# Tuning a nanobody against a Treponema monooxygenase

The target is antibiotic biosynthesis monooxygenase from Treponema sp.

Target sequence: MYVQVKYTLKSGCRDDFYQRFRDNNIREMSSTEPGNIEFEIYMPHDRGNEICIFEKWETLEDQEKHTQTLHYAILCELKAKYAKKVEEKKYWLTDFEDAETEDFSLR

Starting nanobody, numbered sequentially along the chain: QVQLVESGGGLVQAGGSLRLSCAASGITISRYFMAWYRQDPGKQRALVARILTGGSTFYDDSVKGRFTISRDNAKNTVHLQMNSLKPEDTAVYYCNALSPSTADEYWGQGTQVTVSS

Predicted structure:
């Protein structure tokens, strides 16, 4: 199960948001939760007021338990303080049957 | 219109107890992270205790084992049981509601707690 969260922040706030995100260990705490496969934060290079968080969870229940953690509550506090808009999308994804991986280290 | 109204503050001797209450109207507290904050003169508000929508609780280290946050969804109220009070617990205490889905945040007007030696 994939979760995509896009934050549109107040002007000039992205560096402070990210510093507080790091200082509270939100990525580290989230990535060690049962059923977490991926928890990553991305900052678009050329859109300085945007942040994206991408999450992968084994089950919907695992993601729901995530919303009951202290580090999730802190992230909600950061949203309340810094964000103008928050857009969340959830996906069920399956791999393509014929998908390929290229490993350039084997050349 | 959302209102959070604190009560139960007052003057108490060190070692005593108080129970703070927060009555909410205009929101259903079961959908909110509820918290108590305190403010000392000339300082910023600091988190004392928080209760999440699923019932998980978190406390500042200085109050662990002495204070208990709880909520009654049927009465739409949140409580802070304050035991073994110390003079350093003297502050204005505020009720806070934070929506995890919308990030809306509401504050009460505060209630004074004074602990005498």
């Amino acid at each position: 199960m994939y979760v995509q969260v896009k934050y549109t922040l107040k002007s000039g706030c992205r560096d402070d948001f990210y510093q507080r995100f790091r200082d509270n260990n939100i990525r580290e705490m989230s990535s060690t939760e049962p059923g977490n496969i991926e928890f990553e934060i991305y900052m678009p290079h050329d859109r300085g007021n945007e942040i994206c968080i991408f999450e992968k969870w084994e089950t919907l229940e695992d993601q729901e338990k995530h919303t009951q953690t202290l580090h999730y509550a802190i992230l909600c506090e950061l949203k309340a303080k810094y964000a103008k808009k928050v857009e969340e999308k959830k996906y069920w994804l399956t791999d393509f049957e014929d998908a390929e991986t290229e490993d350039f280290s084997l050349r | 219109q959302v209102q959070l109204v604190e009560s139960g503050g007052g003057l108490v001797q060190a070692g005593g107890s108080l129970r703070l209450s927060c009555a909410a109207s205009g929101i259903t507290i079961s959908r909110y992270f509820m918290a108590w904050y305190r403010q000392d003169p000339g300082k910023q508000r600091a988190l004392v205790a928080r209760i999440l929508t699923g019932g998980s609780t978190f406390y500042d280290d200085s109050v662990k084992g002495r204070f208990t946050i709880s909520r009654d969804n049927a009465k739409n109220t949140v409580h802070l049981q304050m035991n073994s009070l110390k003079p350093e617990d003297t502050a204005v205490y505020y009720c806070n509601a934070l929506s995890p889905s919308t990030a809306d945040e509401y504050w009460g007007q505060g209630t004074q707690v004074t602990v005498s030696s």

All structures and binding changes here are computed predictions, not lab measurements.

## The CDR3 edge and the CDR2 patch

The first candidate is A103->L in the binder's CDR3, where alanine rests against target K79 and A80. Is this swap likely to strengthen binding?

Result: No, it is predicted to be about neutral, so the starting design remains the baseline, the best design so far. Leucine keeps those neighbours and also reaches target C76, but the added contact brings no apparent benefit.

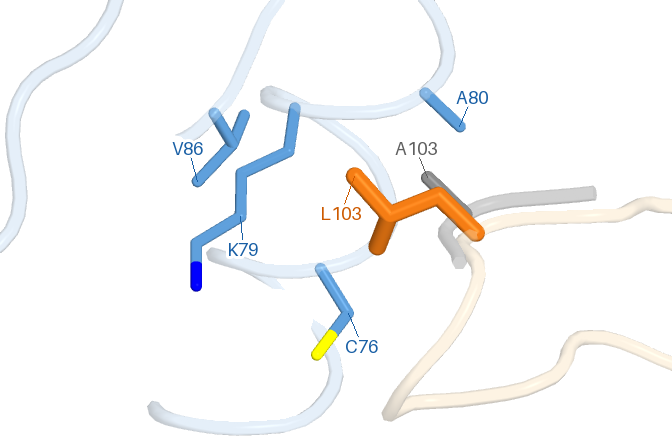
A103->L beside target C76, K79, A80 and V86, with the old side chain gray, the new one orange and target residues blue. Here and below, any dashes link polar atoms that lie close in one sampled model; some don't hold up in repeat predictions, and the text doesn't count them.

In CDR2, binder R50 forms a salt bridge with target E77, and L52 leans on target Q68 and T69. Does R50->Y with L52->Q weaken or strengthen the association?

Result: It weakens the predicted association, and the binder can no longer be placed reliably. Tyrosine lacks arginine's positive charge and glutamine is more polar than leucine, so either swap could be responsible.

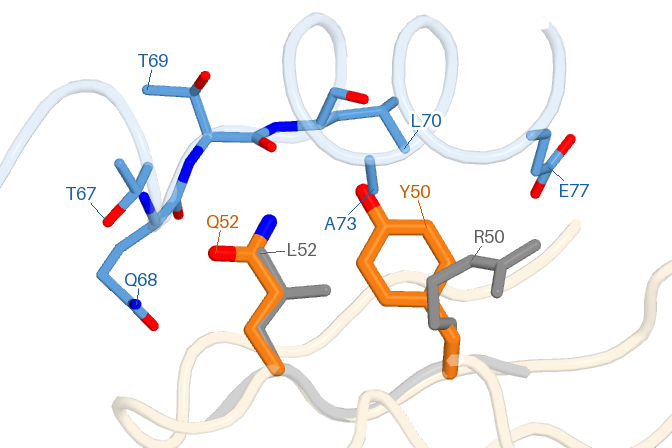
R50->Y and L52->Q, laid onto the baseline's pose, with target T67, Q68, T69, L70, A73 and E77.

Binder S56 hydrogen-bonds to the backbone of target Q68. Is S56->G likely to hurt the interaction?

Result: Yes, it is predicted to hurt, and the pose becomes uncertain. Glycine has no side chain to offer a hydrogen bond, and its flexibility may also loosen CDR2.

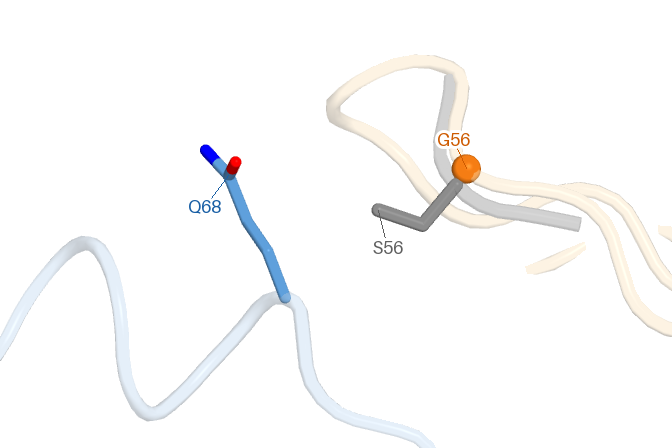
S56->G beside target Q68.

## Along the CDR3 loop

Neither S101 nor T102 of the binder keeps a steady contact with the target. Does S101->N with T102->S reduce affinity?

Result: No, predicted affinity increases, and this candidate becomes the baseline. N101 still has no steady partner, and S102 only grazes target K79. Nearby, binder P100 gains a backbone hydrogen bond to target Y72, while A103 eases away from target K79. The gain may come from the loop settling differently, though neither swap can be credited alone.

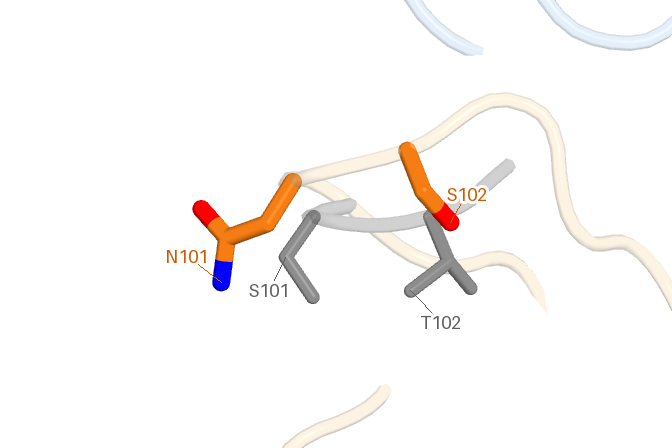
S101->N and T102->S, with no target residue close enough to draw.

Binder S99 just brushes target C76. Following S99->T, how does binding compare with the baseline?

Result: It is predicted to be far worse, with no dependable pose. Such a light contact does not explain so large a loss. Threonine branches right next to the backbone, which might disturb the loop's shape.

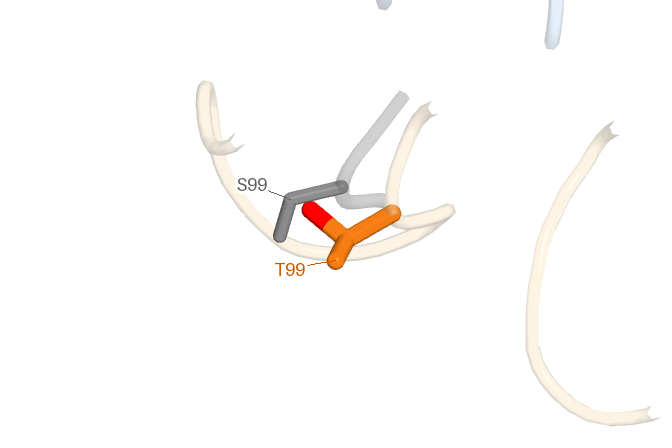
S99->T, with no target residue near enough to show.

Binder L98 lies against target C76 and E77. Would L98->D make binding worse or better?

Result: Far worse in the prediction, which leaves the binder's placement unresolved. Aspartate removes a nonpolar surface and would put a negative charge beside target E77, so lost packing and repulsion are both plausible causes.

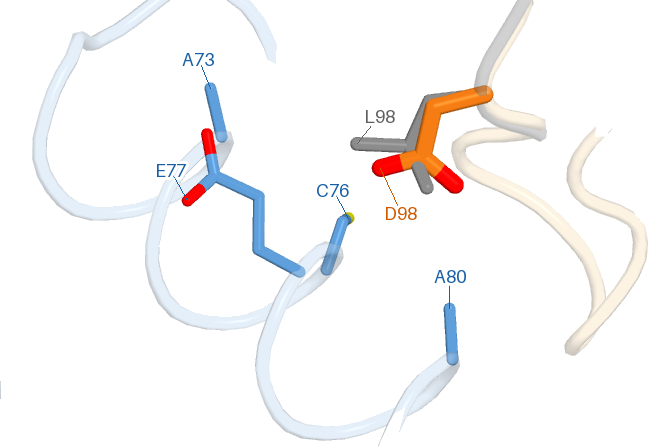
L98->D, laid onto the baseline's pose, with target A73, C76, E77 and A80.

Binder S102 grazes target K79, and A103 lightly touches target K79, A80, A83 and V86. Is S102->Q with A103->Q likely to strengthen binding?

Result: No, it is expected to weaken it. Q103 settles against target V86, but Q102 finds no steady partner. Binder P100 loses the backbone hydrogen bond it makes to target K79 in the baseline, and binder E105 loses its packing against target A80. The longer side chains may push the loop out of position.

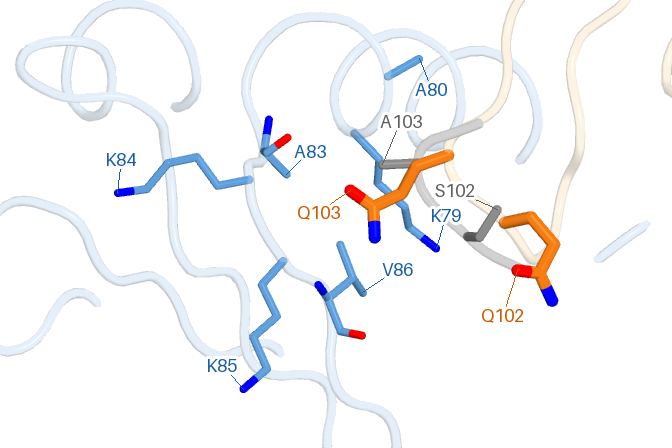
S102->Q and A103->Q with target K79, A80, A83, K84, K85 and V86.

## The aromatic contacts and CDR3

Binder F58 covers target T69 and L70, while A103 skims target K79, A80, A83 and V86. Does F58->V with A103->S weaken or strengthen the association?

Result: It greatly weakens the modelled association, and no trustworthy pose emerges. Valine probably cannot span the surface that the aromatic ring covers, although the more polar serine at 103 may contribute too.

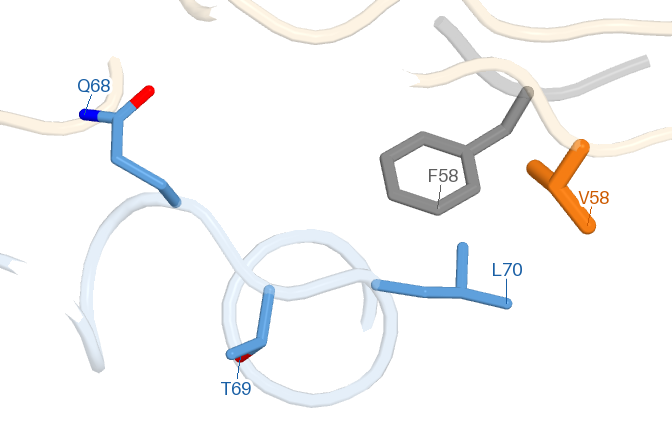
F58->V with target Q68, T69 and L70.

Another candidate pairs F58->M with P100->K. In the baseline, F58 sits on target T69 and L70, and P100 has backbone hydrogen bonds to target Y72 and K79. Does this pair reduce affinity?

Result: Yes, computed affinity falls sharply, and the binder's position is unclear. Methionine lacks the flat ring, while lysine gives up proline's rigidity and could bring a positive charge near target K79. Their effects cannot be separated here.

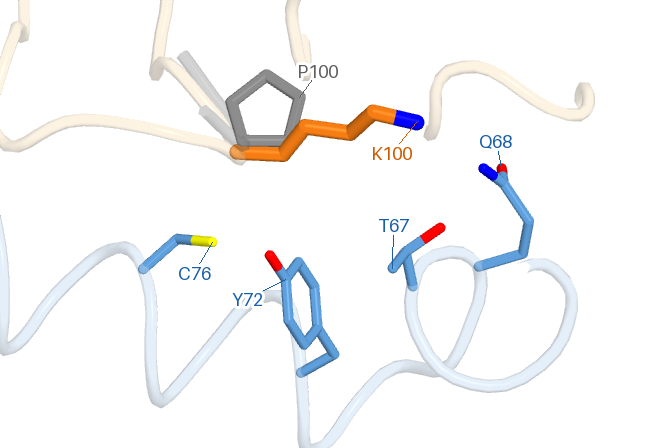
P100->K with target T67, Q68, Y72 and C76.

In CDR1, binder F33 presses against target Y72 and A73, while L98 in CDR3 meets target C76 and E77. After F33->Y and L98->E, how does the binder compare with the baseline?

Result: It is predicted to bind far worse, without a reliable pose. The outcome echoes L98->D and suggests that an acid suits the surroundings of target E77 poorly. The effect of the added hydroxyl at 33 remains unknown.

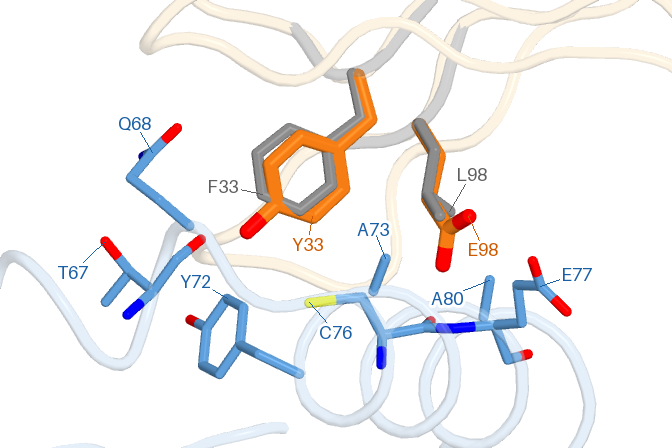
F33->Y and L98->E, laid onto the baseline's pose, with target T67, Q68, Y72, A73, C76, E77 and A80.

## Small side chains in CDR2 and CDR3

The swap S99->V returns to the binder serine that brushes target C76. Would it make binding worse or better?

Result: Worse, according to the prediction. Valine makes no steady target contact. Threonine keeps a hydroxyl and valine does not, yet both lose ground, so their shared branching may be what the loop tolerates poorly.

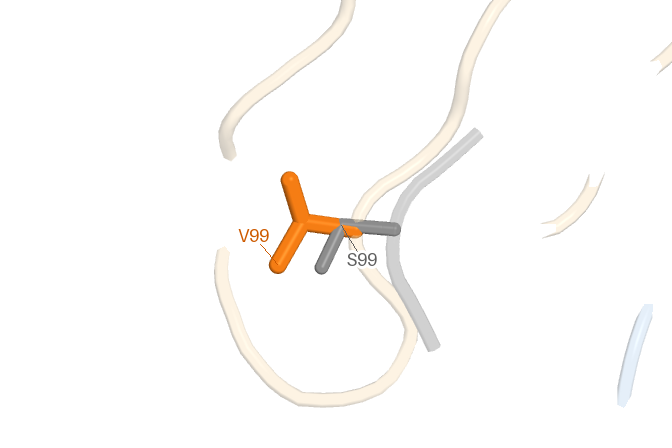
S99->V, with no target residue close enough to draw.

In the current baseline, binder S56 makes only glancing contact with target Q68. Is S56->N likely to strengthen binding?

Result: Yes, predicted binding improves, and N56 joins N101 and S102 in the new baseline. Asparagine hydrogen-bonds to the backbone of target Q68, as serine does in the starting design. Its longer polar side chain may reach that backbone more easily, a reading that also fits the loss with glycine.

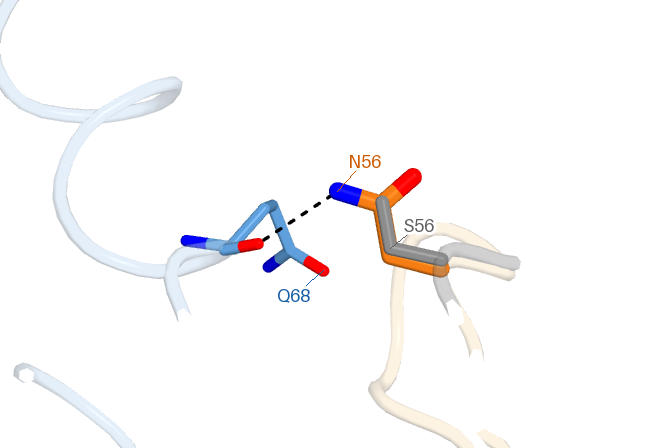
S56->N beside target Q68.

Binder S102 now sits in faint contact with target K79 and V86. Does S102->G reduce affinity?

Result: Yes, predicted affinity drops steeply. G102 skims target C76, K79 and A80, and binder Y37 gains a hydrogen bond to target E77. However, P100 loses its backbone hydrogen bond to target K79, and A103 loses its packing against target A83. A more flexible loop may be shifting into a less favorable arrangement.

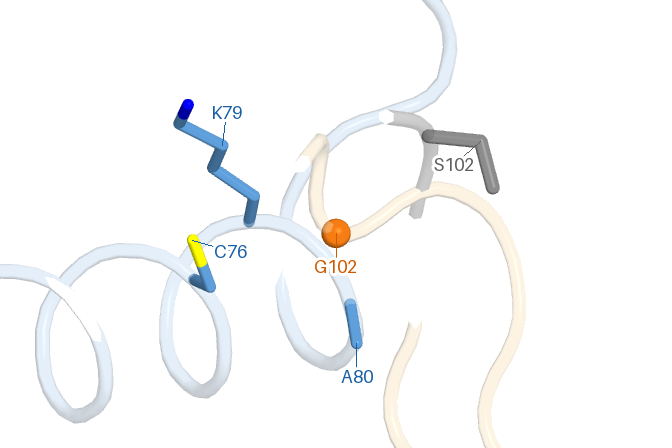
S102->G, with the old binder laid onto the new pose, near target C76, K79 and A80.

Binder A103 rests on target A83 in the baseline. Does A103->V weaken or strengthen the association?

Result: It strengthens the predicted association, and V103 is carried into the baseline. Valine nestles against target A83, K84 and K85, where a loop leads into a strand, and binder S102 gains a backbone hydrogen bond to target K79. A compact nonpolar side chain seems to suit this surface. The neutral leucine swap, made in the starting loop, contacts the target's helix instead.

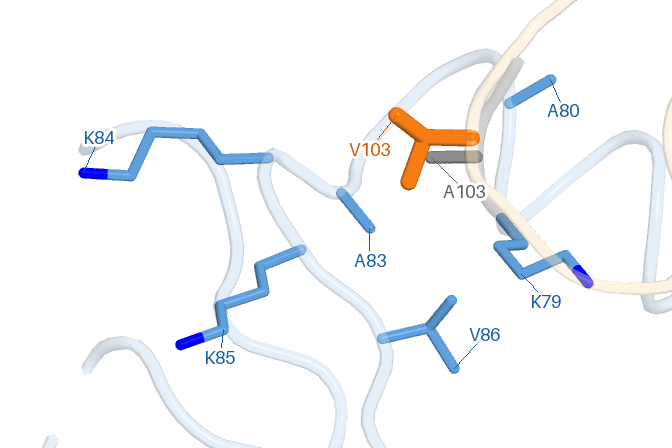
A103->V with target K79, A80, A83, K84, K85 and V86.

## Around target Q68 and K79

Binder G54 and S102 make backbone hydrogen bonds to target Q68 and K79, respectively. Is G54->S with S102->A likely to hurt the interaction?

Result: Yes, it is predicted to hurt badly. S54 keeps the backbone bond and adds hydrogen bonding and packing with target Q68. But A102 has no steady contact, P100 loses its bond to target K79, and V103 loses its packing against target A83 and K85. The CDR3 losses probably outweigh the CDR2 gains. They resemble those from S102->G, though this pair does not isolate position 102.

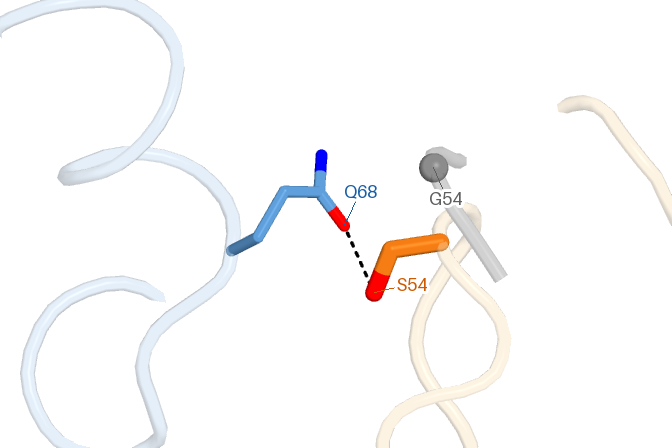
G54->S beside target Q68.

Binder L52 leans on target Q68 and T69, and P100 has backbone hydrogen bonds to target Y72 and K79. Does L52->H with P100->F reduce affinity?

Result: Yes, modelled affinity is far lower, and the pose is too uncertain to read contacts from. Histidine brings polarity to a packing site, while phenylalanine adds bulk and removes proline's backbone constraint. Either could account for the loss.

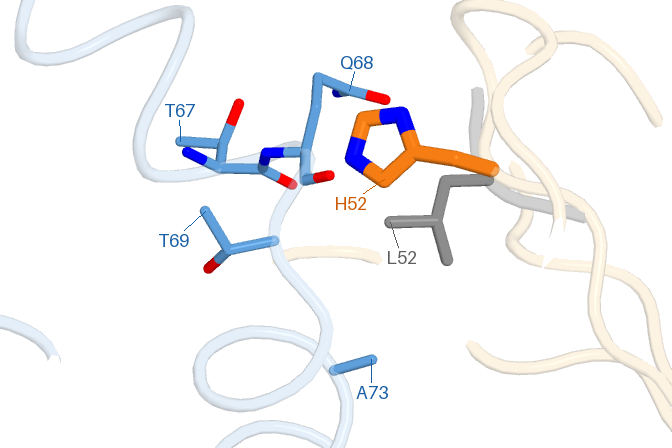
L52->H, laid onto the baseline's pose, with target T67, Q68, T69 and A73.

## The whole interface

The best design carries S56->N, S101->N, T102->S and A103->V. It is predicted to bind far better than the starting nanobody, and its interface is modelled with confidence.

Final sequence: QVQLVESGGGLVQAGGSLRLSCAASGITISRYFMAWYRQDPGKQRALVARILTGGNTFYDDSVKGRFTISRDNAKNTVHLQMNSLKPEDTAVYYCNALSPNSVDEYWGQGTQVTVSS

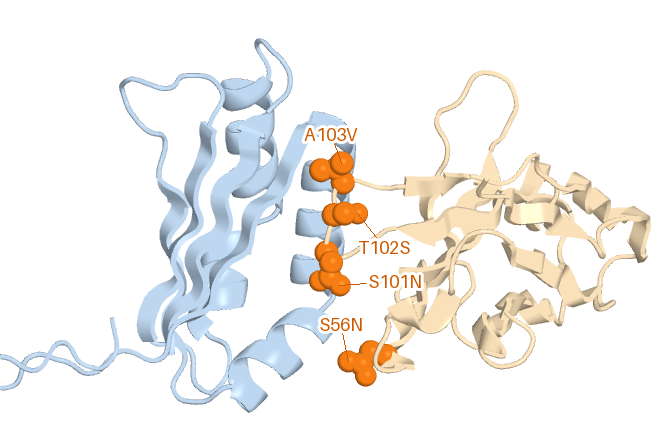
The final complex, with the target pale blue, the binder pale orange and side chains that differ from the start as orange spheres.

The predictions favor a binder that lays nonpolar side chains along the target's mostly helical stretch from Q68 to A80. Aromatic F33 meets target Y72 and A73, and F58 covers target T69 and L70. Leucines at 52 and 98 lie against target Q68 and T69, and C76 and E77, respectively.

Polar contacts complete that patch. Binder R50 supplies a positive charge for target E77, while T53, G54 and N56 hydrogen-bond to target Q68, with asparagine the best residue tried at 56. Binder positions 33, 50, 52, 54, 58 and 100 change only in pairs, so their individual needs are less certain.

In CDR3, the predictions appear to favor a particular loop shape: a small serine at 99, proline at 100 and serine at 102, with backbone hydrogen bonds to target Y72 and K79. A compact valine at 103 extends the interface to target A83 through K85, and E105 rests on target A80.

They argue against an acid at binder position 98, threonine or valine at 99, glycine at 56 or 102, and extra contacts gained at the cost of CDR3's backbone bonds to target K79.